The target, an SCO family protein from Actinomycetes: MSPVRALAATCAAALLLAGCGSGGASSAPAPAPSAEAFHGVEPDPVPERPAFVLRTTSGERYDFQAETRGRPTLLYFGYTNCPDECPTAMADISAALRSTPADLRDQVQVVFVTTDPDRDTPQILREWLDKFSTDYVGLVGTQAEVDLAQRNTGLTPAKKGGDVPTLPGRPNEHVHKPGTAPHTHDRPLGYGVGHANVIFAFDTRDRLPVLYPGGVRPADIAADLPLLAQGDAP

The starting nanobody: QVQLVESGGGLVQAGGSLRLSCAASGIRIRFYDMAWYRQDPGKQRALVARIGSDGSTDYDDSVKGRFTISRDNAKNTVHLQMNSLKPEDTAVYYCNAQFKIYALDYWGQGTQVTVSS

A model of the two together, with the target as the first chain:
């Protein structure tokens, strides 16, 4: 007695229909530009919050990674004798924060590291930063310590340059006062420092999801602050 | 992740034209210096044309007056218009995006251009 008829292949047909249709499934879609993307330069892969130790303008040891951990943080390397880029970057940060609700604004740390520790004494740096906010952290150190902070952040260290023109017809790339005002006061204190003009923006996950080069608007920075405070990557 | 995807390559007769396109994703090209490089077999990549984030352009001497680089930041694309093509223009052409301040440097997979005599 062989009910071999009960082995009728009706179950096998159902499995074939399920398996063949998914072979053309597209790979995961490539990331596309989106409205949630940050309004700056987005490194890939996303770097971590850098480690370095400097001193505050009050003389206290400042471990950047430990002091800023878990907080949205704006970091800038500059110097007080910078004629344009540094005060513009700091004003842009301040404008972005002023347009931001207080509960978000108060979470954001702003850290300024001098690239010219020979001239930027703790007092000079503090007084200069106070023009923008009394809450901004100013950091000083030896030139070697400041250079290391820049390297650990992913920059080539700033370089003291002679920005005094010495040859007619040879442009100094760091001196752009064409048609030069007759004032001898358009030039700060005898030398410039060549440094990267970029704001580093860290999120609450201790990542660097975005950089703001020169020409990024305060509104673009402000629009990103909620994402930085939530630790959302785009 | 950043992707640069080239298109518009192919076979063309000498004296003809091609338009290469590069579509970027994962970056906003408006912050980047964009470029086209070429690679001949067994050689290193060489710059063909560059367009800065400020719109400034720079060309290799061998292509000046024949090639035009352009960018469309709204569409996130870069183009190379290649006119008066010569057999010596035969190469793989690569799209490049560079942000020198932070040493970011991205490359496409390349597109073949072949110019027959």
């Amino acid at each position: 007695m062989s009910p071999v008829r009960a082995l009728a292949a009706t179950c096998a047909a159902a499995l074939l229909l399920a398996g063949c249709g998914s072979g053309g499934a597209s790979s995961a879609p490539a990331p596309a530009p989106s409205a949630e993307a940050f309004h700056g330069v987005e490194p890939d892969p996303v770097p971590e919050r850098p480690a370095f130790v400097l001193r505050t303008t009050s003389g206290e040891r400042y471990d950047f990674q430990a002091e800023t951990r878990g907080r949205p943080t704006l970091l800038y390397f500059g110097y007080t004798n910078c004629p344009d880029e540094c005060p513009t970057a700091m004003a842009d940060i301040s404008a972005a924060l002023r347009s931001t609700p207080a509960d978000l604004r108060d979470q954001v740390q702003v850290v300024f590291v001098t690239t010219d520790p020979d001239r930027d004494t703790p007092q000079i740096l503090r007084e200069w930063l106070d023009k923008f906010s009394t809450d901004y952290v100013g950091l000083v150190g030896t030139q070697a310590e400041v250079d290391l902070a820049q390297r650990n952040t992913g920059l080539t260290p700033a370089k003291k340059g002679g920005d005094v023109p010495t040859l007619p017809g040879r442009p100094n790339e760091h001196v752009h006062k064409p048609g030069t005002a007759p004032h001898t006061h358009d030039r700060p204190l005898g030398y410039g420092v060549g440094h990267a003009n970029v704001i580093f923006a860290f999120d609450t996950r201790d990542r660097l999801p975005v950089l703001y080069p020169g020409g990024v608007r305060p509104a673009d920075i402000a629009a990103d602050l909620p994402l930085l405070a939530q630790g959302d990557a785009p | 992740q950043v992707q640069l995807v080239e298109s518009g390559g192919g076979l063309v007769q000498a004296g003809g034209s091609l338009r290469l396109s590069c579509a970027a994703s994962g970056i906003r090209i408006r912050f980047y210096d964009m470029a086209w490089y070429r690679q001949d077999p067994g050689k290193q990549r060489a710059l063909v044309a560059r367009i800065g984030s400020d719109g400034s352009t720079d060309y290799d001497d061998s292509v000046k007056g024949r090639f035009t680089i352009s960018r469309d930041n709204a569409k996130n694309t870069v183009h190379l218009q290649m006119n008066s093509l010569k057999p010596e223009d035969t190469a793989v052409y690569y799209c490049n995006a560079q942000f020198k301040i932070y040493a970011l440097d991205y490359w496409g997979q390349g597109t073949q251009v072949t110019v027959s005599s």

The site is made mostly of target loops, including the stretch from F38 to P47, together with strand residues such as V198, L211 and P213 and the helical T153 and D220. The nanobody meets it mainly through CDR1 and CDR3. Numbering is sequential along each chain rather than by an antibody scheme. Edited residues are always the nanobody's, and the residues they touch are the target's. Every structure and binding change here is a computed prediction, not an observation. Each design is built on, and compared with, the best so far, which I call the template.

The first design is Y102N, in CDR3. The tyrosine lies among P43, P47, G154, F200, L208 and L211 and hydrogen bonds to the backbone of T153. The edit is computed to be strongly unfavorable, and no reliable placement emerges for the nanobody. A small polar amide probably cannot fill this largely hydrophobic pocket.

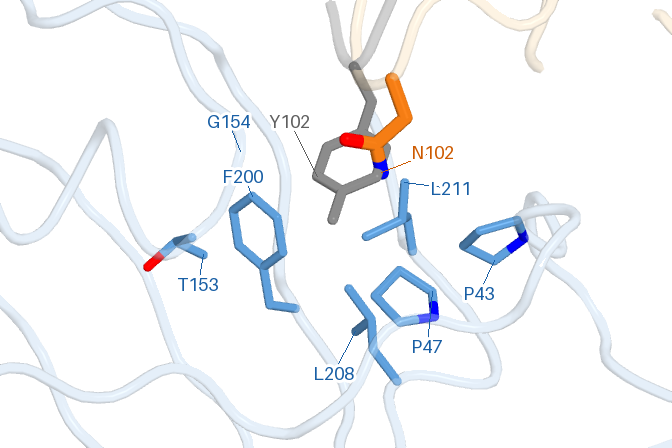
Y102N (old side chain gray, new orange), with target P43, P47, T153, F200, L208 and L211 in blue. In every panel, a dashed line is a polar contact in that particular model; the text counts only contacts that most of the models share.

R30F+Y32W alters CDR1, where R30 forms a salt bridge with D220 and Y32 rests on V41. The pair is computed to be unfavorable. W32 still covers V41, but F30 only grazes G215, and the nanobody shifts, losing hydrogen bonds to target D44. Losing the charge pair may matter, though neither edit is tested alone.

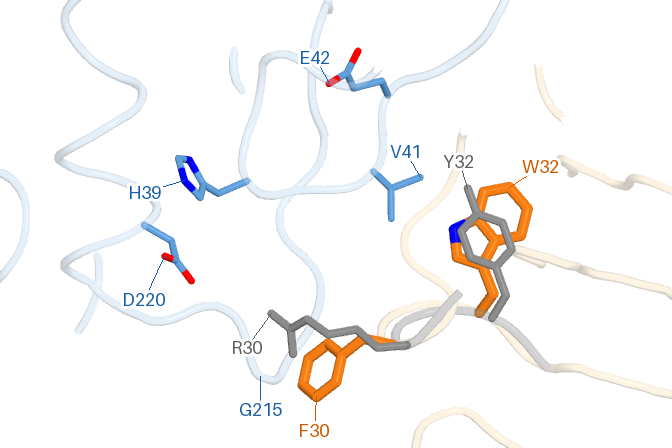
R30F+Y32W, with target V41, G215 and D220.

I101G+Y102S replaces the isoleucine that contacts V198 and the tyrosine in the pocket beside it. This is computed to be very unfavorable, leaving the binding mode uncertain. Glycine and serine presumably offer too little nonpolar surface to hold CDR3 here.

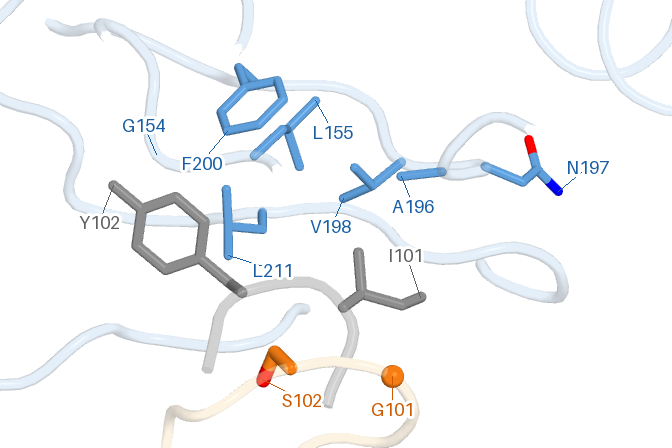
I101G+Y102S laid onto the template's pose, with target L155, V198, F200 and L211.

Y32K exchanges the ring that sits against V41 for a lysine. On its own, the edit is computed to be highly unfavorable, and the complex cannot be modelled with confidence. A flexible, charged chain is probably a poor partner for the valine.

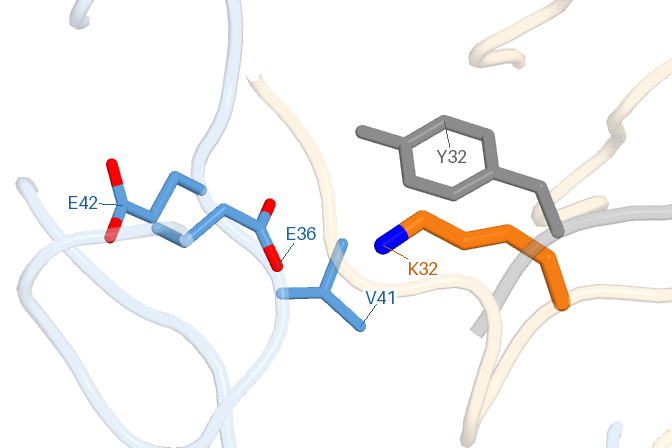
Y32K, with target E36, V41 and E42.

Next is F31Y+M34K+Q98Y. F31 touches H39, G40, V41, P213 and V216, while M34 and Q98 have no consistent target partner. The combination is computed to be favorable and becomes the template. In a shifted pose, Y31 contacts G40, V41 and P213, and the other edited residues still make no lasting contact. The nanobody's I101 now reaches L155 and L211, although hydrogen bonds to D44 are lost. Better burial of I101 may help, but no single edit can take the credit.

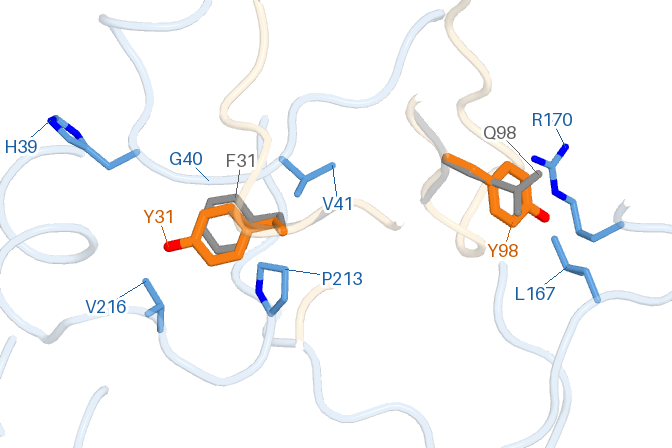
F31Y and Q98Y, the old binder laid onto the new pose, with target G40, V41, R170 and P213.

D33N removes a charge from a CDR1 residue with no regular target contact. It too is computed to be favorable, and is carried forward. N33 has no steady partner either, so its own contacts do not explain the gain. The nanobody does resettle, with its R28 engaging target A37 and its R30 lying against R217, so the effect may be indirect.

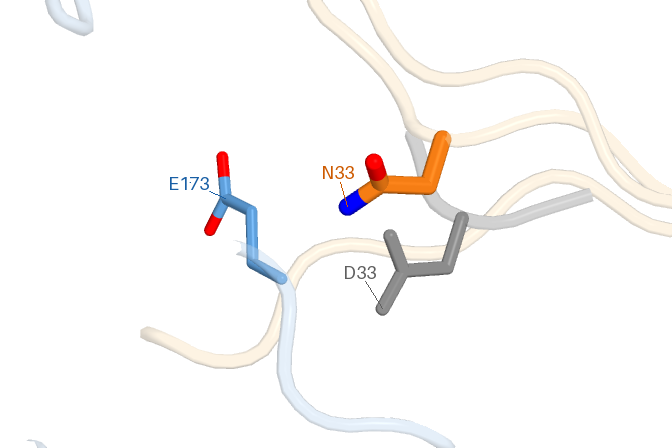
D33N, with target E173.

In this template, R28 lies along target A37, F38 and H39, hydrogen bonding to the backbone there. Y31 touches H39, G40, P213 and V216 and hydrogen bonds to D220 and the R217 backbone. Changing both, as R28Y+Y31L, is computed to be unfavorable. Y28 retains only H39, and L31 keeps nonpolar contacts in a shifted pose. The hydrogen bonds from both positions are gone, which plausibly accounts for the loss.

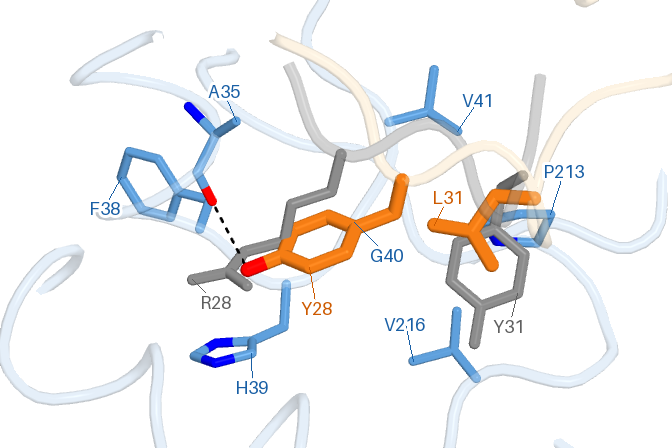
R28Y+Y31L, with target F38, H39, G40, P213 and V216.

Y32W+F99L changes neighbors over target V41. Y32 also hydrogen bonds to the E42 backbone, and F99 extends to L211 and P213. The result is computed to be strongly unfavorable. W32 keeps V41 without the hydrogen bond, L99 no longer reaches L211, and the nanobody's R28 lets go of A37 and H39 as the pose moves. This patch seems sensitive to side-chain shape as well as hydrophobicity.

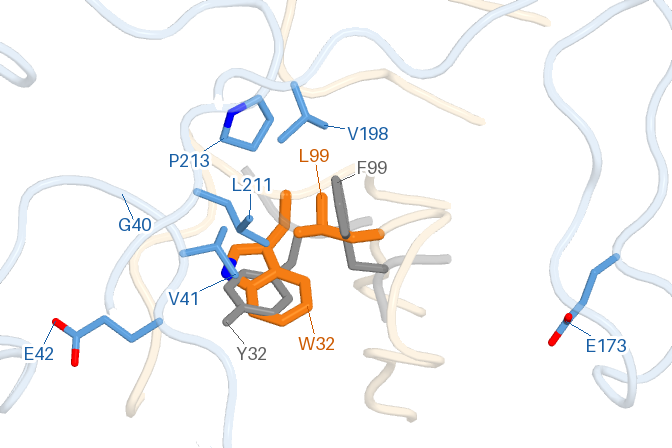
Y32W+F99L, with target V41, E42, L211 and P213.

Y31S+Y32L+F99L replaces the aromatic rings that together cover the target's H39 to V41 segment and P213. The design is computed to be heavily unfavorable, with no trustworthy bound arrangement. The smaller side chains likely leave this surface poorly covered and forfeit the tyrosines' hydrogen bonds.

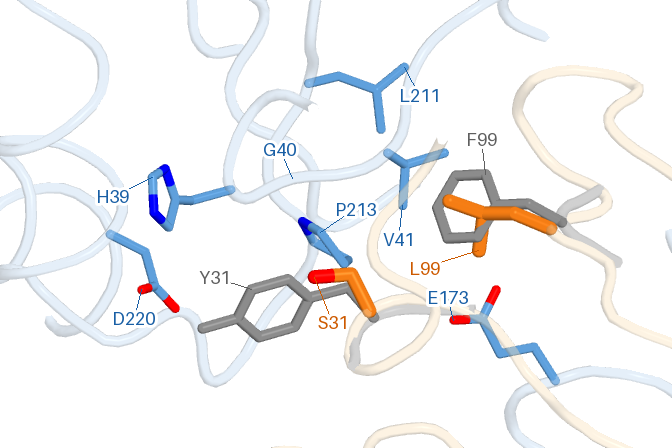
Y31S+F99L laid onto the template's pose, with target H39, V41, P213 and D220.

G26P+K100G acts at the edges of the interface. G26 just brushes A37 and E42, while K100 leans on L167 and hydrogen bonds to the P165 backbone. Together the edits are computed to be favorable, and the template takes both. P26 makes a main-chain hydrogen bond with S34, the nanobody's S25 gains target P31 and A32, and G100 only skims P168. Proline may steady CDR1 against this proline-rich segment, though the glycine could contribute too.

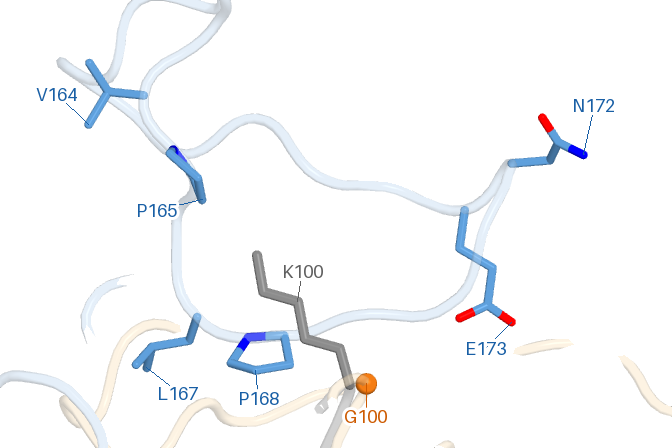
K100G, with target P165, L167 and P168.

Y31N+Y32H+L104R swaps the CDR1 tyrosines, with their contacts around G40 and V41, and the leucine that rests on P43 and D44. This is computed to be very unfavorable, and the nanobody's position becomes uncertain. Polar replacements probably strip away too much hydrophobic contact, and any attraction between R104 and target D44 fails to compensate.

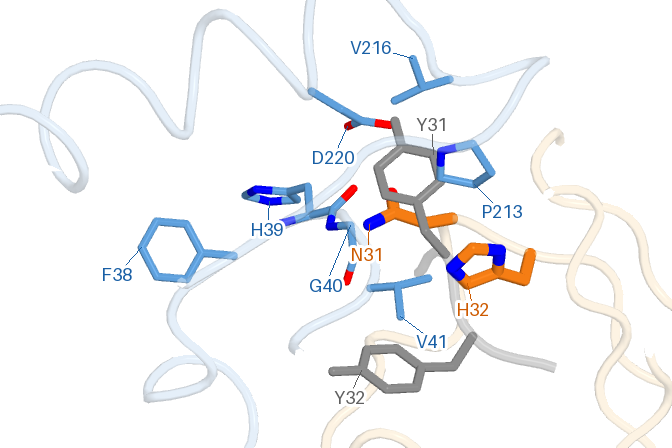
Y31N+Y32H, with target H39, V41, P213 and D220.

F99N+I101L edits CDR3, where F99 spans V41, L211 and P213 and I101 touches L155 and V198. The change is computed to be unfavorable. N99 keeps only V41 and L101 only V198, so thinner coverage of the hydrophobic surface is the likely cost.

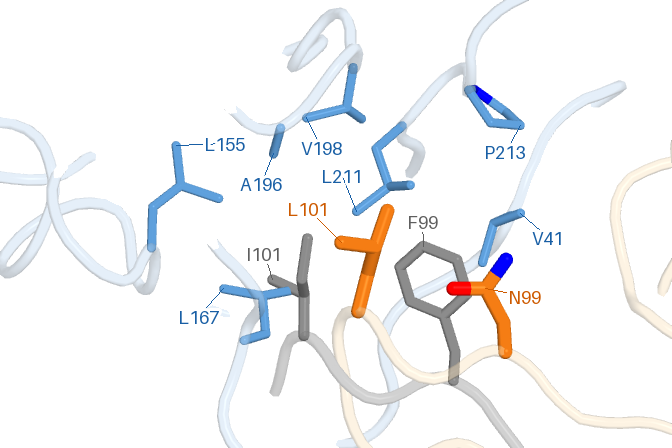
F99N+I101L, with target V41, L155, V198, L211 and P213.

P26I+D54A replaces the proline whose backbone bonds to S34, along with a CDR2 aspartate that makes no stable contact. The pair is computed to be unfavorable. I26 preserves the hydrogen bond and A54 remains unengaged. The nanobody's S25 loses target A32, but contacts form elsewhere, so the explanation is unclear; losing proline's rigidity is one possibility.

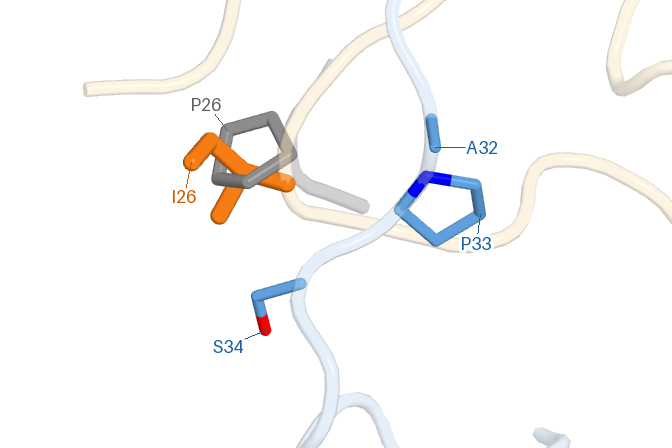
P26I, with target A32, P33 and S34.

R50N+S53M alters CDR2, where R50 forms a salt bridge with E173 and S53 has no regular partner. The effect is computed to be about neutral, and the template stands. The salt bridge disappears in a shifted pose, as does a hydrogen bond from framework Y37 to target R170, while M53 picks up P213 and G215. These changes may offset each other.

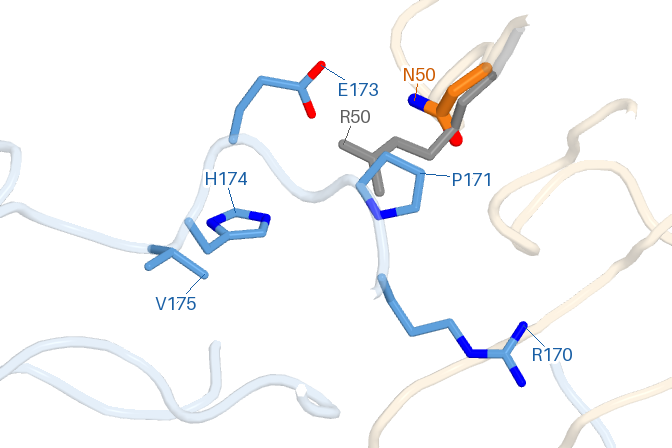
R50N, with target R170 and E173.

In N96D+G100Y+Y102N, N96 starts in slight contact with R170, G100 with P168, and Y102 in its pocket by P43 and L211. The design is computed to be strongly unfavorable. D96 gains a salt bridge to R170, but Y100 and N102 merely brush the target near L167, and the shifted nanobody loses its bonds to E173. Since Y102N was damaging alone, the vacated pocket is the likeliest cause.

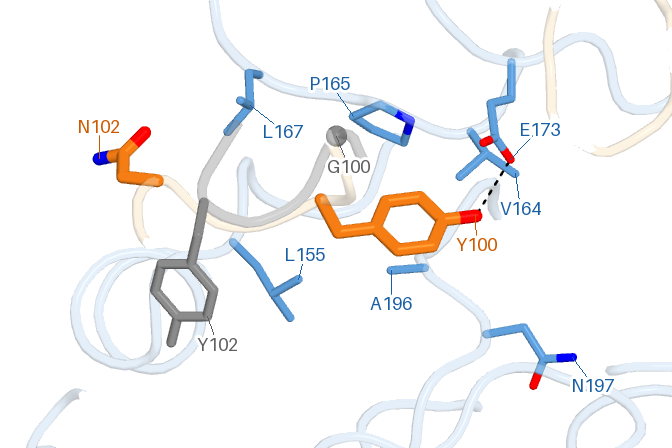
G100Y+Y102N, with target L155, P165, L167 and E173.

The best design is therefore the template carrying G26P+F31Y+D33N+M34K+Q98Y+K100G. It is predicted to bind far better than the start, with a confidently modelled interface.

Its sequence: QVQLVESGGGLVQAGGSLRLSCAASPIRIRYYNKAWYRQDPGKQRALVARIGSDGSTDYDDSVKGRFTISRDNAKNTVHLQMNSLKPEDTAVYYCNAYFGIYALDYWGQGTQVTVSS

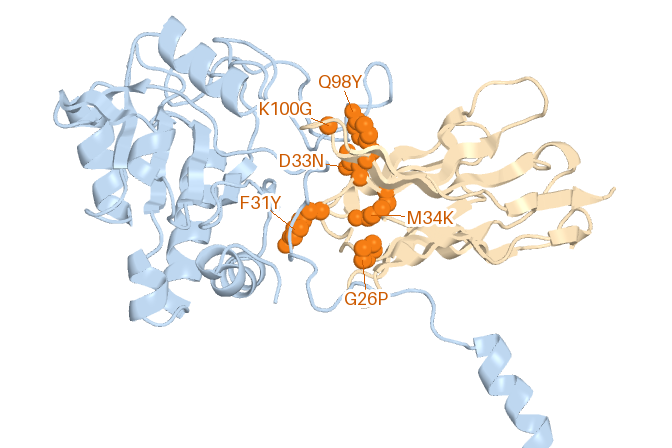
The final complex, target pale blue and nanobody pale orange, with side chains that differ from the start as orange spheres.

For this target, the predictions favor an aromatic, hydrophobic core edged with hydrogen bonds. The clearest preferences, each backed by a single edit, are tyrosine at nanobody position 102, in the pocket lined by target P43, P47, L208 and L211, and tyrosine at 32, over V41. Combined edits support phenylalanine at 99 and isoleucine at 101 for the target's strand surface, tyrosine at 31 to reach D220, and arginine at 28 for the backbone around A37. At the rim, the predictions favor asparagine over aspartate at 33 and, less certainly, proline at 26 with glycine at 100. Avoid small or charged replacements in the core, and do not count on a peripheral salt bridge to make up for an empty hydrophobic pocket.